# Substitutions in an antibody Fv designed against KhpA

The target is the RNA-binding protein KhpA from the Terrabacteria group.

Target sequence (residues cited without a prefix): MEELILFIARQLVDHPEAVQVRQTRGPKGLVYRLSVSPKDKGKIIGKDGRIIAAIRDILEAAAARQGREVTLEVV

Starting Fv (heavy chain H: and light chain L:, each numbered sequentially): VH: QVQLQESGPGLVEPSGTLSLTCAVSGGSSDSDYYWTWVRQTPGTGLEWIGEISYDENKFYNPSLKSRVTISVDKSKNQFSLKLSSVIAADTAAYYCARLDQELQVIEYWGQGTLVTVSS VL: DIQMTQSPSSLSASVGDRVSITCRASQNILTYLNWYQQKPGKAPKLLINAASNRQSGVPSRVSGSGSGTDFTLTISSLQSEDFATYYCQQDLGALWTFGQGTKVEIK

Folding the sequences together gives this model.
Amino acid sequence: MEELILFIARQLVDHPEAVQVRQTRGPKGLVYRLSVSPKDKGKIIGKDGRIIAAIRDILEAAAARQGREVTLEVV
Amino acid sequence: QVQLQESGPGLVEPSGTLSLTCAVSGGSSDSDYYWTWVRQTPGTGLEWIGEISYDENKFYNPSLKSRVTISVDKSKNQFSLKLSSVIAADTAAYYCARLDQELQVIEYWGQGTLVTVSS
Amino acid sequence: DIQMTQSPSSLSASVGDRVSITCRASQNILTYLNWYQQKPGKAPKLLINAASNRQSGVPSRVSGSGSGTDFTLTISSLQSEDFATYYCQQDLGALWTFGQGTKVEIK
């Protein structure tokens, strides 16, 4: 899961070396926290949030194959 | 102040089930916390077993997942560990602990209880 | 699994000595490394989180440093209460793993 997030994010940003993912405990279970360069944050979110929504859809589909839920947050 | 106290049988037969309870006093019982089990042996050192929130979000160590059940009793402010099909390598000191979700650290630990698996 | 390797396994030191304990991760864990102290018969106590962040009540002589794969816990002037076993632990992922410990003994 974290490798998939890293791979996608690194393809979308100008500073792939700044991309980081951590797993933390949240109120609804595990949370993947994606960190990017501040200059790249808009590239991850996209116009009207379209890019981050697409990333979340992919992760939710992948997690569902394993019977799991996933939460992604951009820091 | 939050206090945690483990209890349960100190001796378990091989292939049996290890069963421990952690009583929690002096703290909030909301969803801001995870309730964690960690064990310690001289041979394997400290090993995280798993955790549960009061909303029953659960995570188990993959190496133990097939044998572990962690549960919570909100009305008694207690959480429990069951480890099935025990072997000698499961002999350890077992600790319960509280993880703060916001800080992502374990703030409070119980005193620990020794469980021996003997034939 | 992320393996954590501590060195040395034990050391002997006198009050006033400077001691350093190292922890190496099998992969990049950024700064997501915690240090614990454990005295005999007691539960572990968190000293440092996020590689260098001292917990409340931890004296300034205890410090942590490092990032990536290599981390160090340093006690600049050892006191009698510092004789204990020290553990590192990574929390980059959901599966936490600990080092095997370093026992600091009286010389």
């Amino acid at each position: 899961m974290e490798e998939l997030i890293l791979f996608i994010a690194r393809q979308l940003v100008d500073h792939p070396e700044a991309v980081q993912v951590r797993q933390t405990r949240g109120p609804k279970g595990l949370v993947y926290r994606l960190s990017v360069s501040p200059k790249d944050k808009g590239k991850i979110i996209g116009k009207d949030g379209r890019i981050i929504a697409a990333i979340r859809d992919i992760l939710e589909a992948a997690a569902a194959r394993q019977g799991r839920e996933v939460t992604l947050e951009v820091v | 102040q939050v206090q945690l106290q483990e209890s349960g049988p100190g001796l378990v037969e091989p292939s049996g089930t290890l069963s421990l309870t952690c009583a929690v006093s002096g703290g909030s019982s909301d969803s801001d916390y995870y309730w964690t089990w960690v064990r310690q042996t001289p041979g394997t050192g400290l090993e995280w077993i798993g955790e549960i929130s009061y909303d029953e979000n659960k995570f188990y160590n993959p190496s133990l997942k097939s044998r572990v059940t962690i549960s919570v009793d909100k009305s008694k402010n207690q959480f429990s560990l069951k480890l099935s099909s025990v072997i000698a390598a499961d002999t350890a000191a077992y600790y319960c602990a509280r993880l703060d979700q916001e800080l992502q650290v374990i703030e409070y630990w119980g005193q620990g209880t020794l469980v021996t698996v003997s034939s | 699994d992320i393996q954590m390797t501590q060195s040395p396994s034990s050391l002997s030191a006198s009050v006033g000595d400077r001691v350093s304990i190292t922890c190496r991760a099998s992969q990049n864990i950024l700064t997501y490394l915690n240090w614990y102290q454990q005295k005999p018969g007691k539960a572990p106590k968190l000293l440092i989180n996020a590689a260098s962040n001292r917990q409340s009540g931890v004296p300034s002589r205890v410090s942590g440093s490092g990032s990536g794969t290599d981390f160090t816990l340093t006690i600049s002037s050892l006191q009698s209460e510092d004789f204990a076993t020290y553990y590192c632990q990574q929390d980059l992922g959901a599966l936490w793993t600990f080092g095997q410990g370093t026992k600091v003994e009286i010389k």

Nothing here rests on binding measurements; every structure and outcome is a prediction.

## Step 1: H:N57→I, H:Q101→E, L:L30→Y and L:D91→N

These four substitutions are predicted to stabilize the complex, and the variant becomes the parent. In CDR-H2, H:I57 still lies against K28 and G29 but lacks the asparagine's hydrogen bond to the P27 backbone. In CDR-H3, H:E101 adds P27 to its contacts with R25 and G26, and its charge may suit this basic loop. L:Y30 takes over the leucine's packing on Q20, while L:N91 trades a salt bridge with R22 for a hydrogen bond. No single substitution can be given the credit.

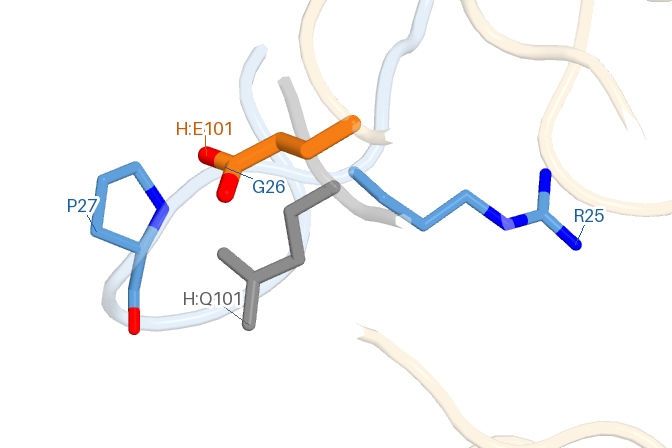
H:Q101→E beside R25, G26 and P27, with the old side chain gray, the new one orange and target residues blue. The close-ups each come from a single predicted structure, whose polar contacts are dashed; the discussion ignores those that don't recur across predictions.

## Step 2: H:Y34→W and L:A94→V

This pair scores far below the parent and is dropped. In CDR-H1, H:W34 stays on R25 and reaches G29, but loses the tyrosine's hydrogen bond to the G26 backbone. In CDR-L3, L:V94 adds T24 and R25 to the alanine's packing on Q23 and L30. H:F59 loses touch with G29, so enlarging both residues may disturb the fit in this parent.

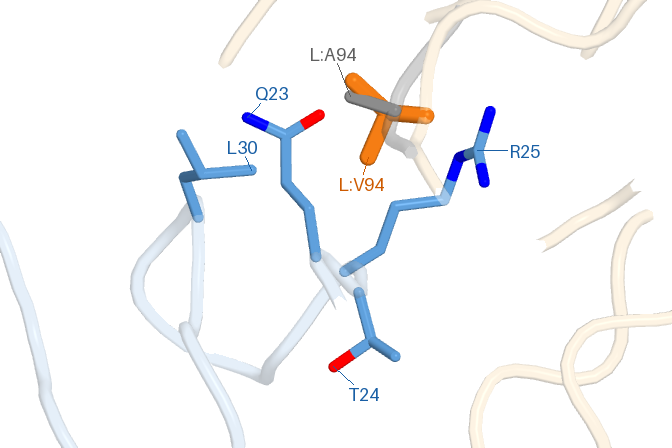
L:A94→V with Q23, T24, R25 and L30.

## Step 3: H:Y34→W and L:A94→L

Predicted affinity is much lower with these substitutions, and neither is kept. H:W34 retains the G26 hydrogen bond this time, so losing that bond cannot explain both results. The tryptophan and L:L94 both reach R25 and L30, while H:F59 loses R25 and G29 and H:I57 loses K28. The larger side chains may be displacing useful neighbors.

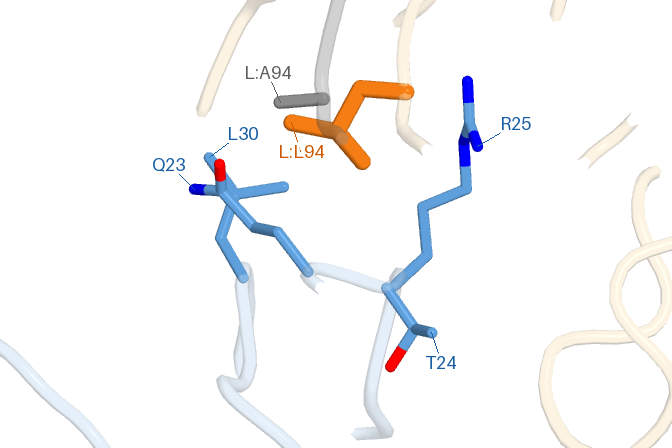
L:A94→L with Q23, T24, R25 and L30.

## Step 4: L:L92→Q and L:A94→V

The variant scores about level with the parent, which stays in place. L:Q92 gives up packing on R22 for hydrogen bonds to E2 and the V21 backbone, and keeps its main-chain bond with Q23. L:V94 again extends to T24 and R25, while H:E101 loses R25. Valine at L:94 is evidently tolerable in this setting.

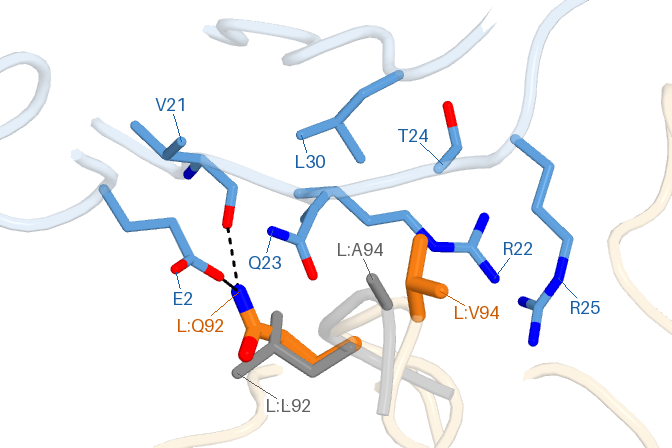
L:A94→V and L:L92→Q with E2, V21 through R25, and L30.

## Step 5: H:Y34→F and H:Q104→V

With these substitutions the Fv is predicted to bind far worse, so the parent is retained. No reliable bound arrangement emerges. Phenylalanine lacks the hydroxyl available for bonding to G26, and valine lacks the amide that bonds H:Q104 to the R25 backbone. Removing both polar links may leave the target loop poorly anchored.

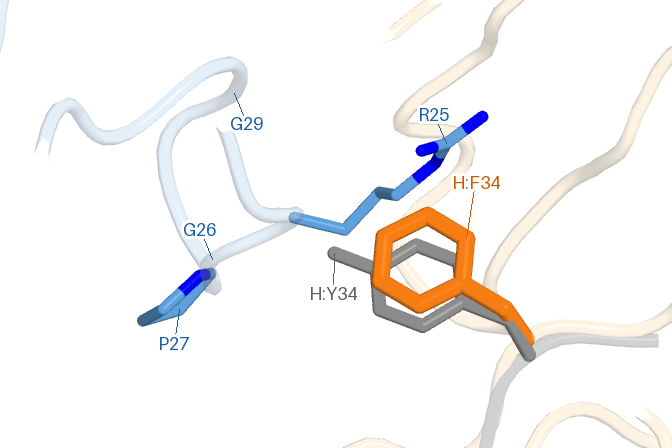
H:Y34→F with R25, G26, P27 and G29.

## Step 6: H:I57→Q, H:L99→D, L:Y32→E and L:G93→N

This set is predicted to destabilize the complex greatly and is discarded. Its binding mode is too uncertain to read contacts from. In the parent, H:I57 covers K28 and G29, H:L99 lies on R25, L:Y32 packs against R22 and bonds to Q20, and the L:G93 backbone bonds to R25. Acids might seem natural partners for arginines, but these probably sacrifice needed packing surface.

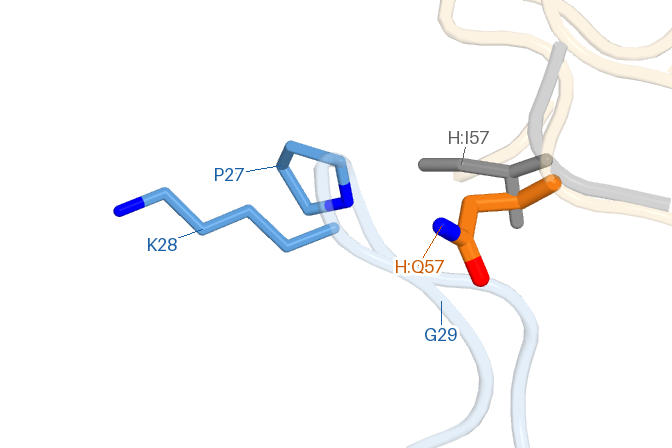
H:I57→Q near P27, K28 and G29, with the variant laid onto the parent's pose.

## Step 7: L:G93→L and L:A94→V

Predicted affinity is higher, and both substitutions pass into the new parent. L:L93 loses the glycine's backbone bond to R25 but brings a side chain to E2, in a target helix. L:V94 packs along Q23, T24 and R25, with backbone bonds to Q23 and R25. Broader coverage plausibly explains the gain, although neither substitution is tested alone.

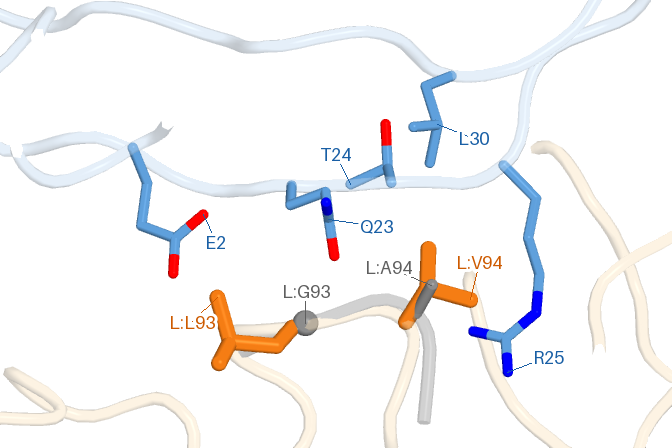
L:A94→V and L:G93→L with E2, Q23, T24, R25 and L30.

## Step 8: L:Y30→D and L:V94→I

The Fv is predicted to bind worse with this pair, which is set aside. In CDR-L1, the short L:D30 only grazes Q20, where the tyrosine packed. L:I94 keeps the valine's contacts and adds L30, but L:L93 comes away from E2. The lost packing may outweigh the additions.

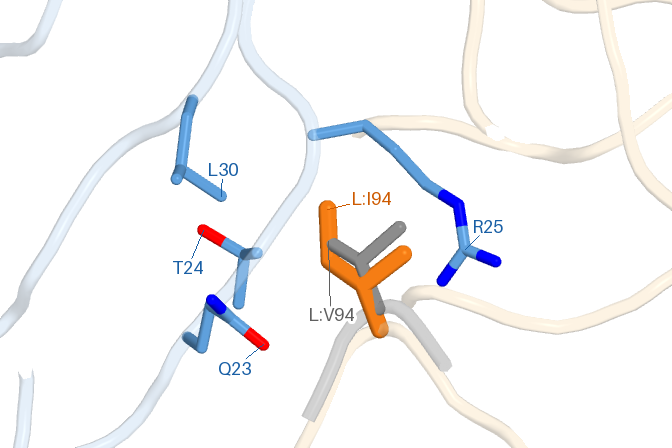
L:V94→I with Q23, T24, R25 and L30.

## Step 9: H:Y34→D and H:E101→G

These substitutions score far below the parent and are not adopted. The model finds no convincing placement for the variant. Aspartate removes the ring against R25, and glycine removes the side chain against G26 and P27, which probably leaves this loop with too little support.

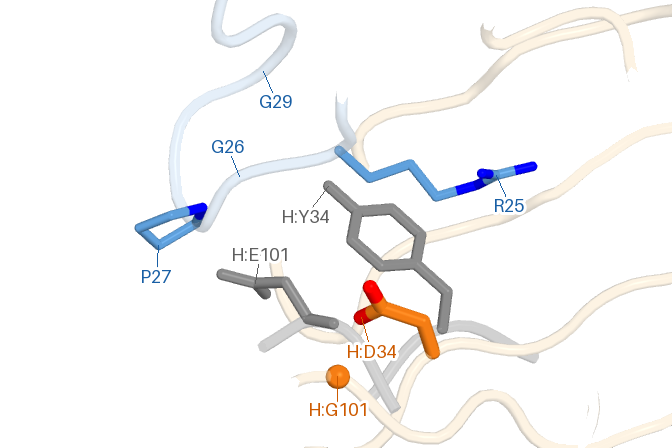
H:Y34→D and H:E101→G near R25, G26, P27 and G29, with the variant laid onto the parent's pose.

## Step 10: H:K58→W, H:F59→I, L:L92→E and L:W96→Y

Together these are predicted to destabilize the complex severely, leaving the parent unchanged. H:W58 packs and makes a backbone bond with R68, which the lysine hardly reached, and L:Y96 adds a hydrogen bond to its packing on R25. However, H:I59 retains only faint contact where phenylalanine spanned R25, G29, L30 and R68, and L:E92 no longer packs on R22. The new bonds seem a poor exchange for that coverage.

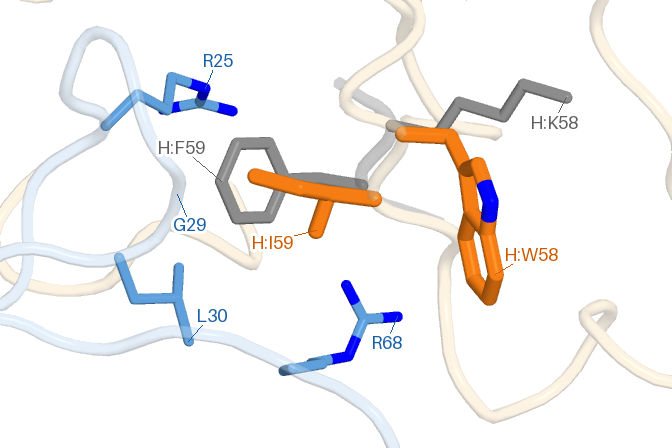
H:F59→I and H:K58→W with R25, G29, L30 and R68.

## Step 11: H:I57→S and L:L92→I

Predicted affinity is lower, so neither substitution goes forward. L:I92 preserves the leucine's packing on R22 and main-chain bond with Q23. H:S57 merely brushes P27, K28 and G29, making the loss of isoleucine's packing the likelier cause.

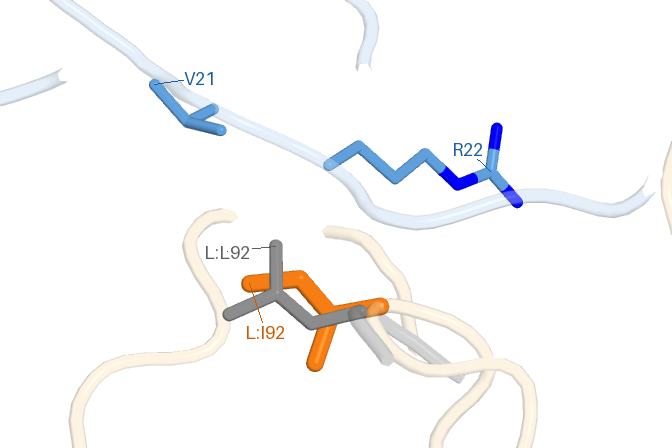
L:L92→I with V21 and R22.

## Step 12: L:Y32→E and L:L92→D

This variant is predicted to bind much worse and is dropped. It has no dependable pose. Both original side chains pack against R22, and the result suggests that extra negative charge cannot replace an aromatic face and a leucine along that arginine.

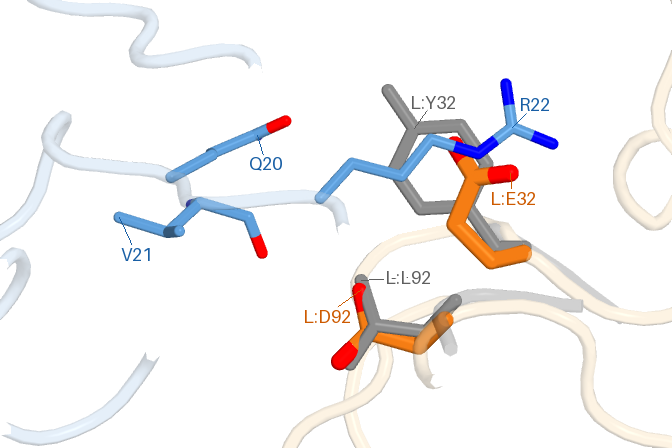
L:L92→D and L:Y32→E near Q20, V21 and R22, with the variant laid onto the parent's pose.

## Step 13: H:F59→L and L:Y30→N

The pair scores below the parent and is not kept. H:L59 holds on to L30 but loses R25, G29 and R68. L:N30 replaces packing on Q20 with a hydrogen bond, and L:N28 and L:L92 also gain contact with Q20. These additions apparently do not make up for two missing rings.

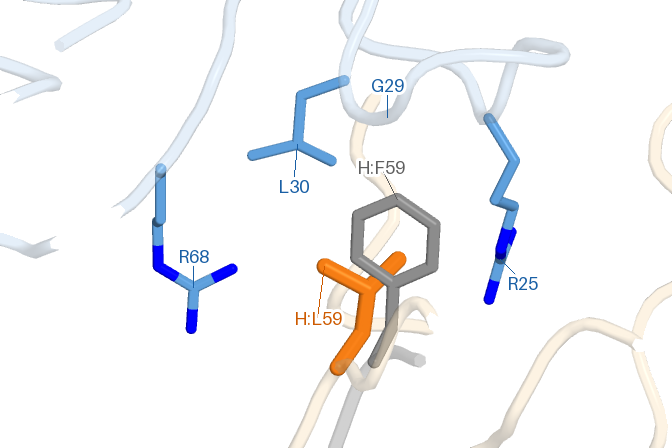
H:F59→L with R25, G29, L30 and R68.

## Step 14: L:N91→K and L:L95→Y

Predicted affinity is far lower with these substitutions, and the parent stands. L:K91 puts a positive charge close to R22, where asparagine made hydrogen bonds. L:L95 was only marginally in touch with Q23, and tyrosine finds no lasting contact. Repulsion is the most plausible explanation.

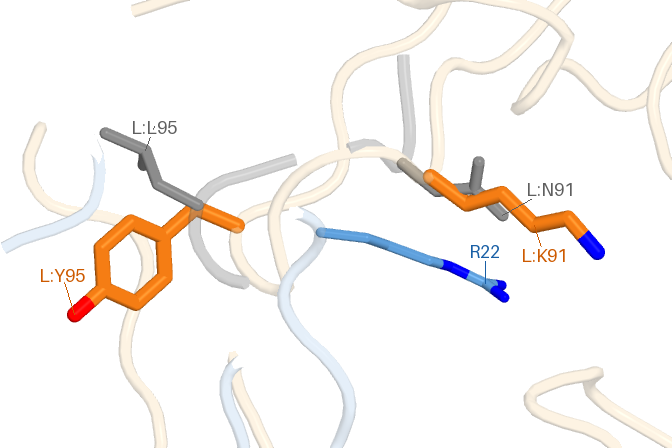
L:N91→K and L:L95→Y with R22.

## Step 15: H:Y34→K and L:L93→I

These changes are predicted to destabilize the complex strongly and are discarded. H:K34 scarcely meets R25 and loses the G26 bond, while H:E101 also loses G26. L:I93 packs on Q23 instead of E2. A flexible cation is probably a poor replacement for a ring beside arginine.

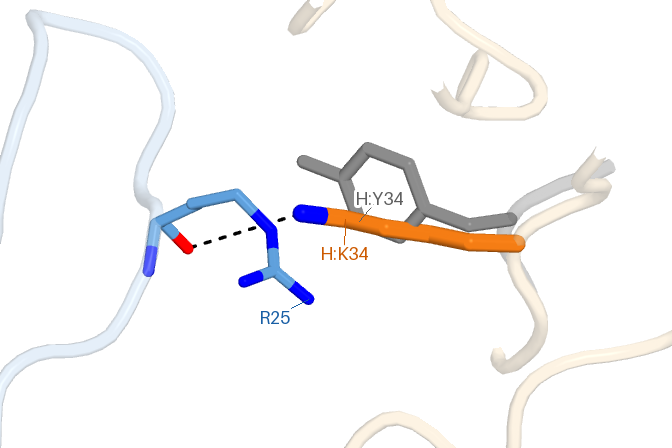
H:Y34→K with R25, showing the old binder laid onto the new pose.

## Step 16: L:L92→G and L:V94→I

The variant is predicted to bind worse, so the parent remains. L:G92 keeps the main-chain bond with Q23 but has no side chain to lay against R22. As in step 8, L:I94 adds L30 while L:L93 loses E2, hinting that isoleucine shifts its neighbor.

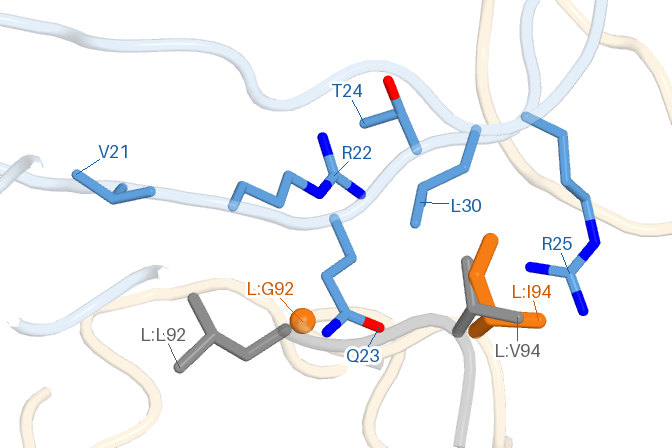
L:V94→I and L:L92→G with V21 through R25, and L30.

## Step 17: H:Y34→W and L:N91→D

This pair scores above the parent and is adopted. L:D91 restores the starting salt bridge with R22, and L:L93 gains Q23. H:W34 packs on R25 without bonding to G26 or reaching G29 as it did in steps 2 and 3. The salt bridge may drive the gain, but tryptophan is at least compatible with this background, so its earlier results appear to depend on context.

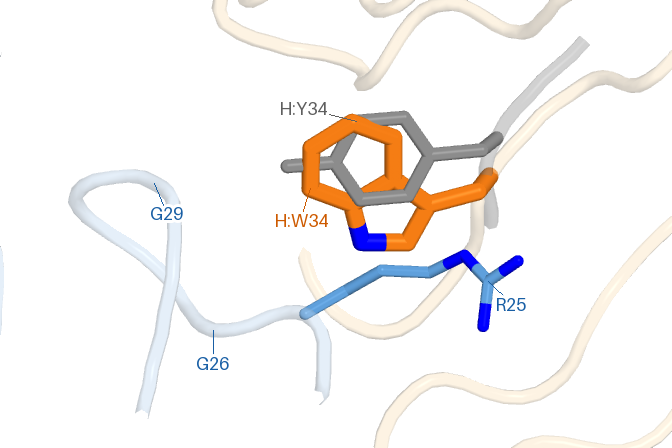
H:Y34→W with R25, G26 and G29.

## The resulting design

The step 17 variant is the best overall, with a confidently modelled interface and far higher predicted affinity than the start. It carries H:Y34→W, H:N57→I, H:Q101→E, L:L30→Y, L:G93→L and L:A94→V, with L:91 back to aspartate.

Final sequence: VH: QVQLQESGPGLVEPSGTLSLTCAVSGGSSDSDYWWTWVRQTPGTGLEWIGEISYDEIKFYNPSLKSRVTISVDKSKNQFSLKLSSVIAADTAAYYCARLDEELQVIEYWGQGTLVTVSS VL: DIQMTQSPSSLSASVGDRVSITCRASQNIYTYLNWYQQKPGKAPKLLINAASNRQSGVPSRVSGSGSGTDFTLTISSLQSEDFATYYCQQDLLVLWTFGQGTKVEIK

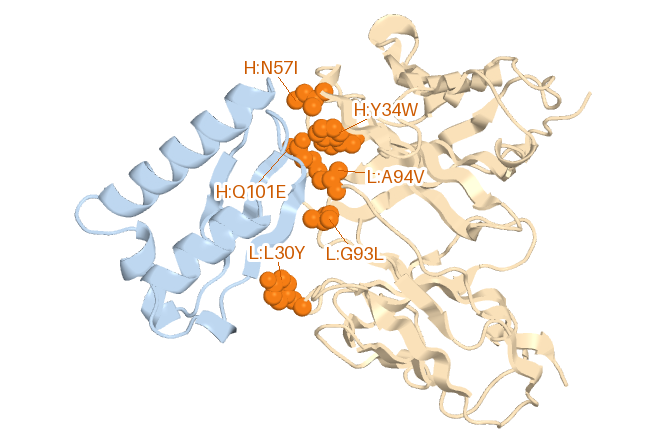
The final complex, with the target pale blue, the binder pale orange and side chains that differ from the start as orange spheres.

## What KhpA wants from a binder

The predictions favor surrounding R25 and R22 with packing surface and giving each an acidic partner. For R25, that means tyrosine or tryptophan at H:34, with H:F59, H:L99 and L:W96, hydrogen bonds from H:Q104, and a salt bridge from H:E51, which was never varied. For R22, it means L:Y32 and L:L92 alongside L:D91, although asparagine is tolerated at L:91.

Around this core, the favored design uses the CDR-L3 backbone to bond with R22, Q23 and R25. It places leucine at L:93 against E2 and Q23, valine at L:94 along the strand, and tyrosine at L:30 on Q20. H:I57 and H:E101 cover the loop from G26 to G29.

The predictions argue against lysine beside either arginine, acids in place of the residues that pack on them, smaller side chains at H:57, H:59 or L:30, and anything larger than valine at L:94. Every step combines substitutions, so these preferences for individual positions remain inferences.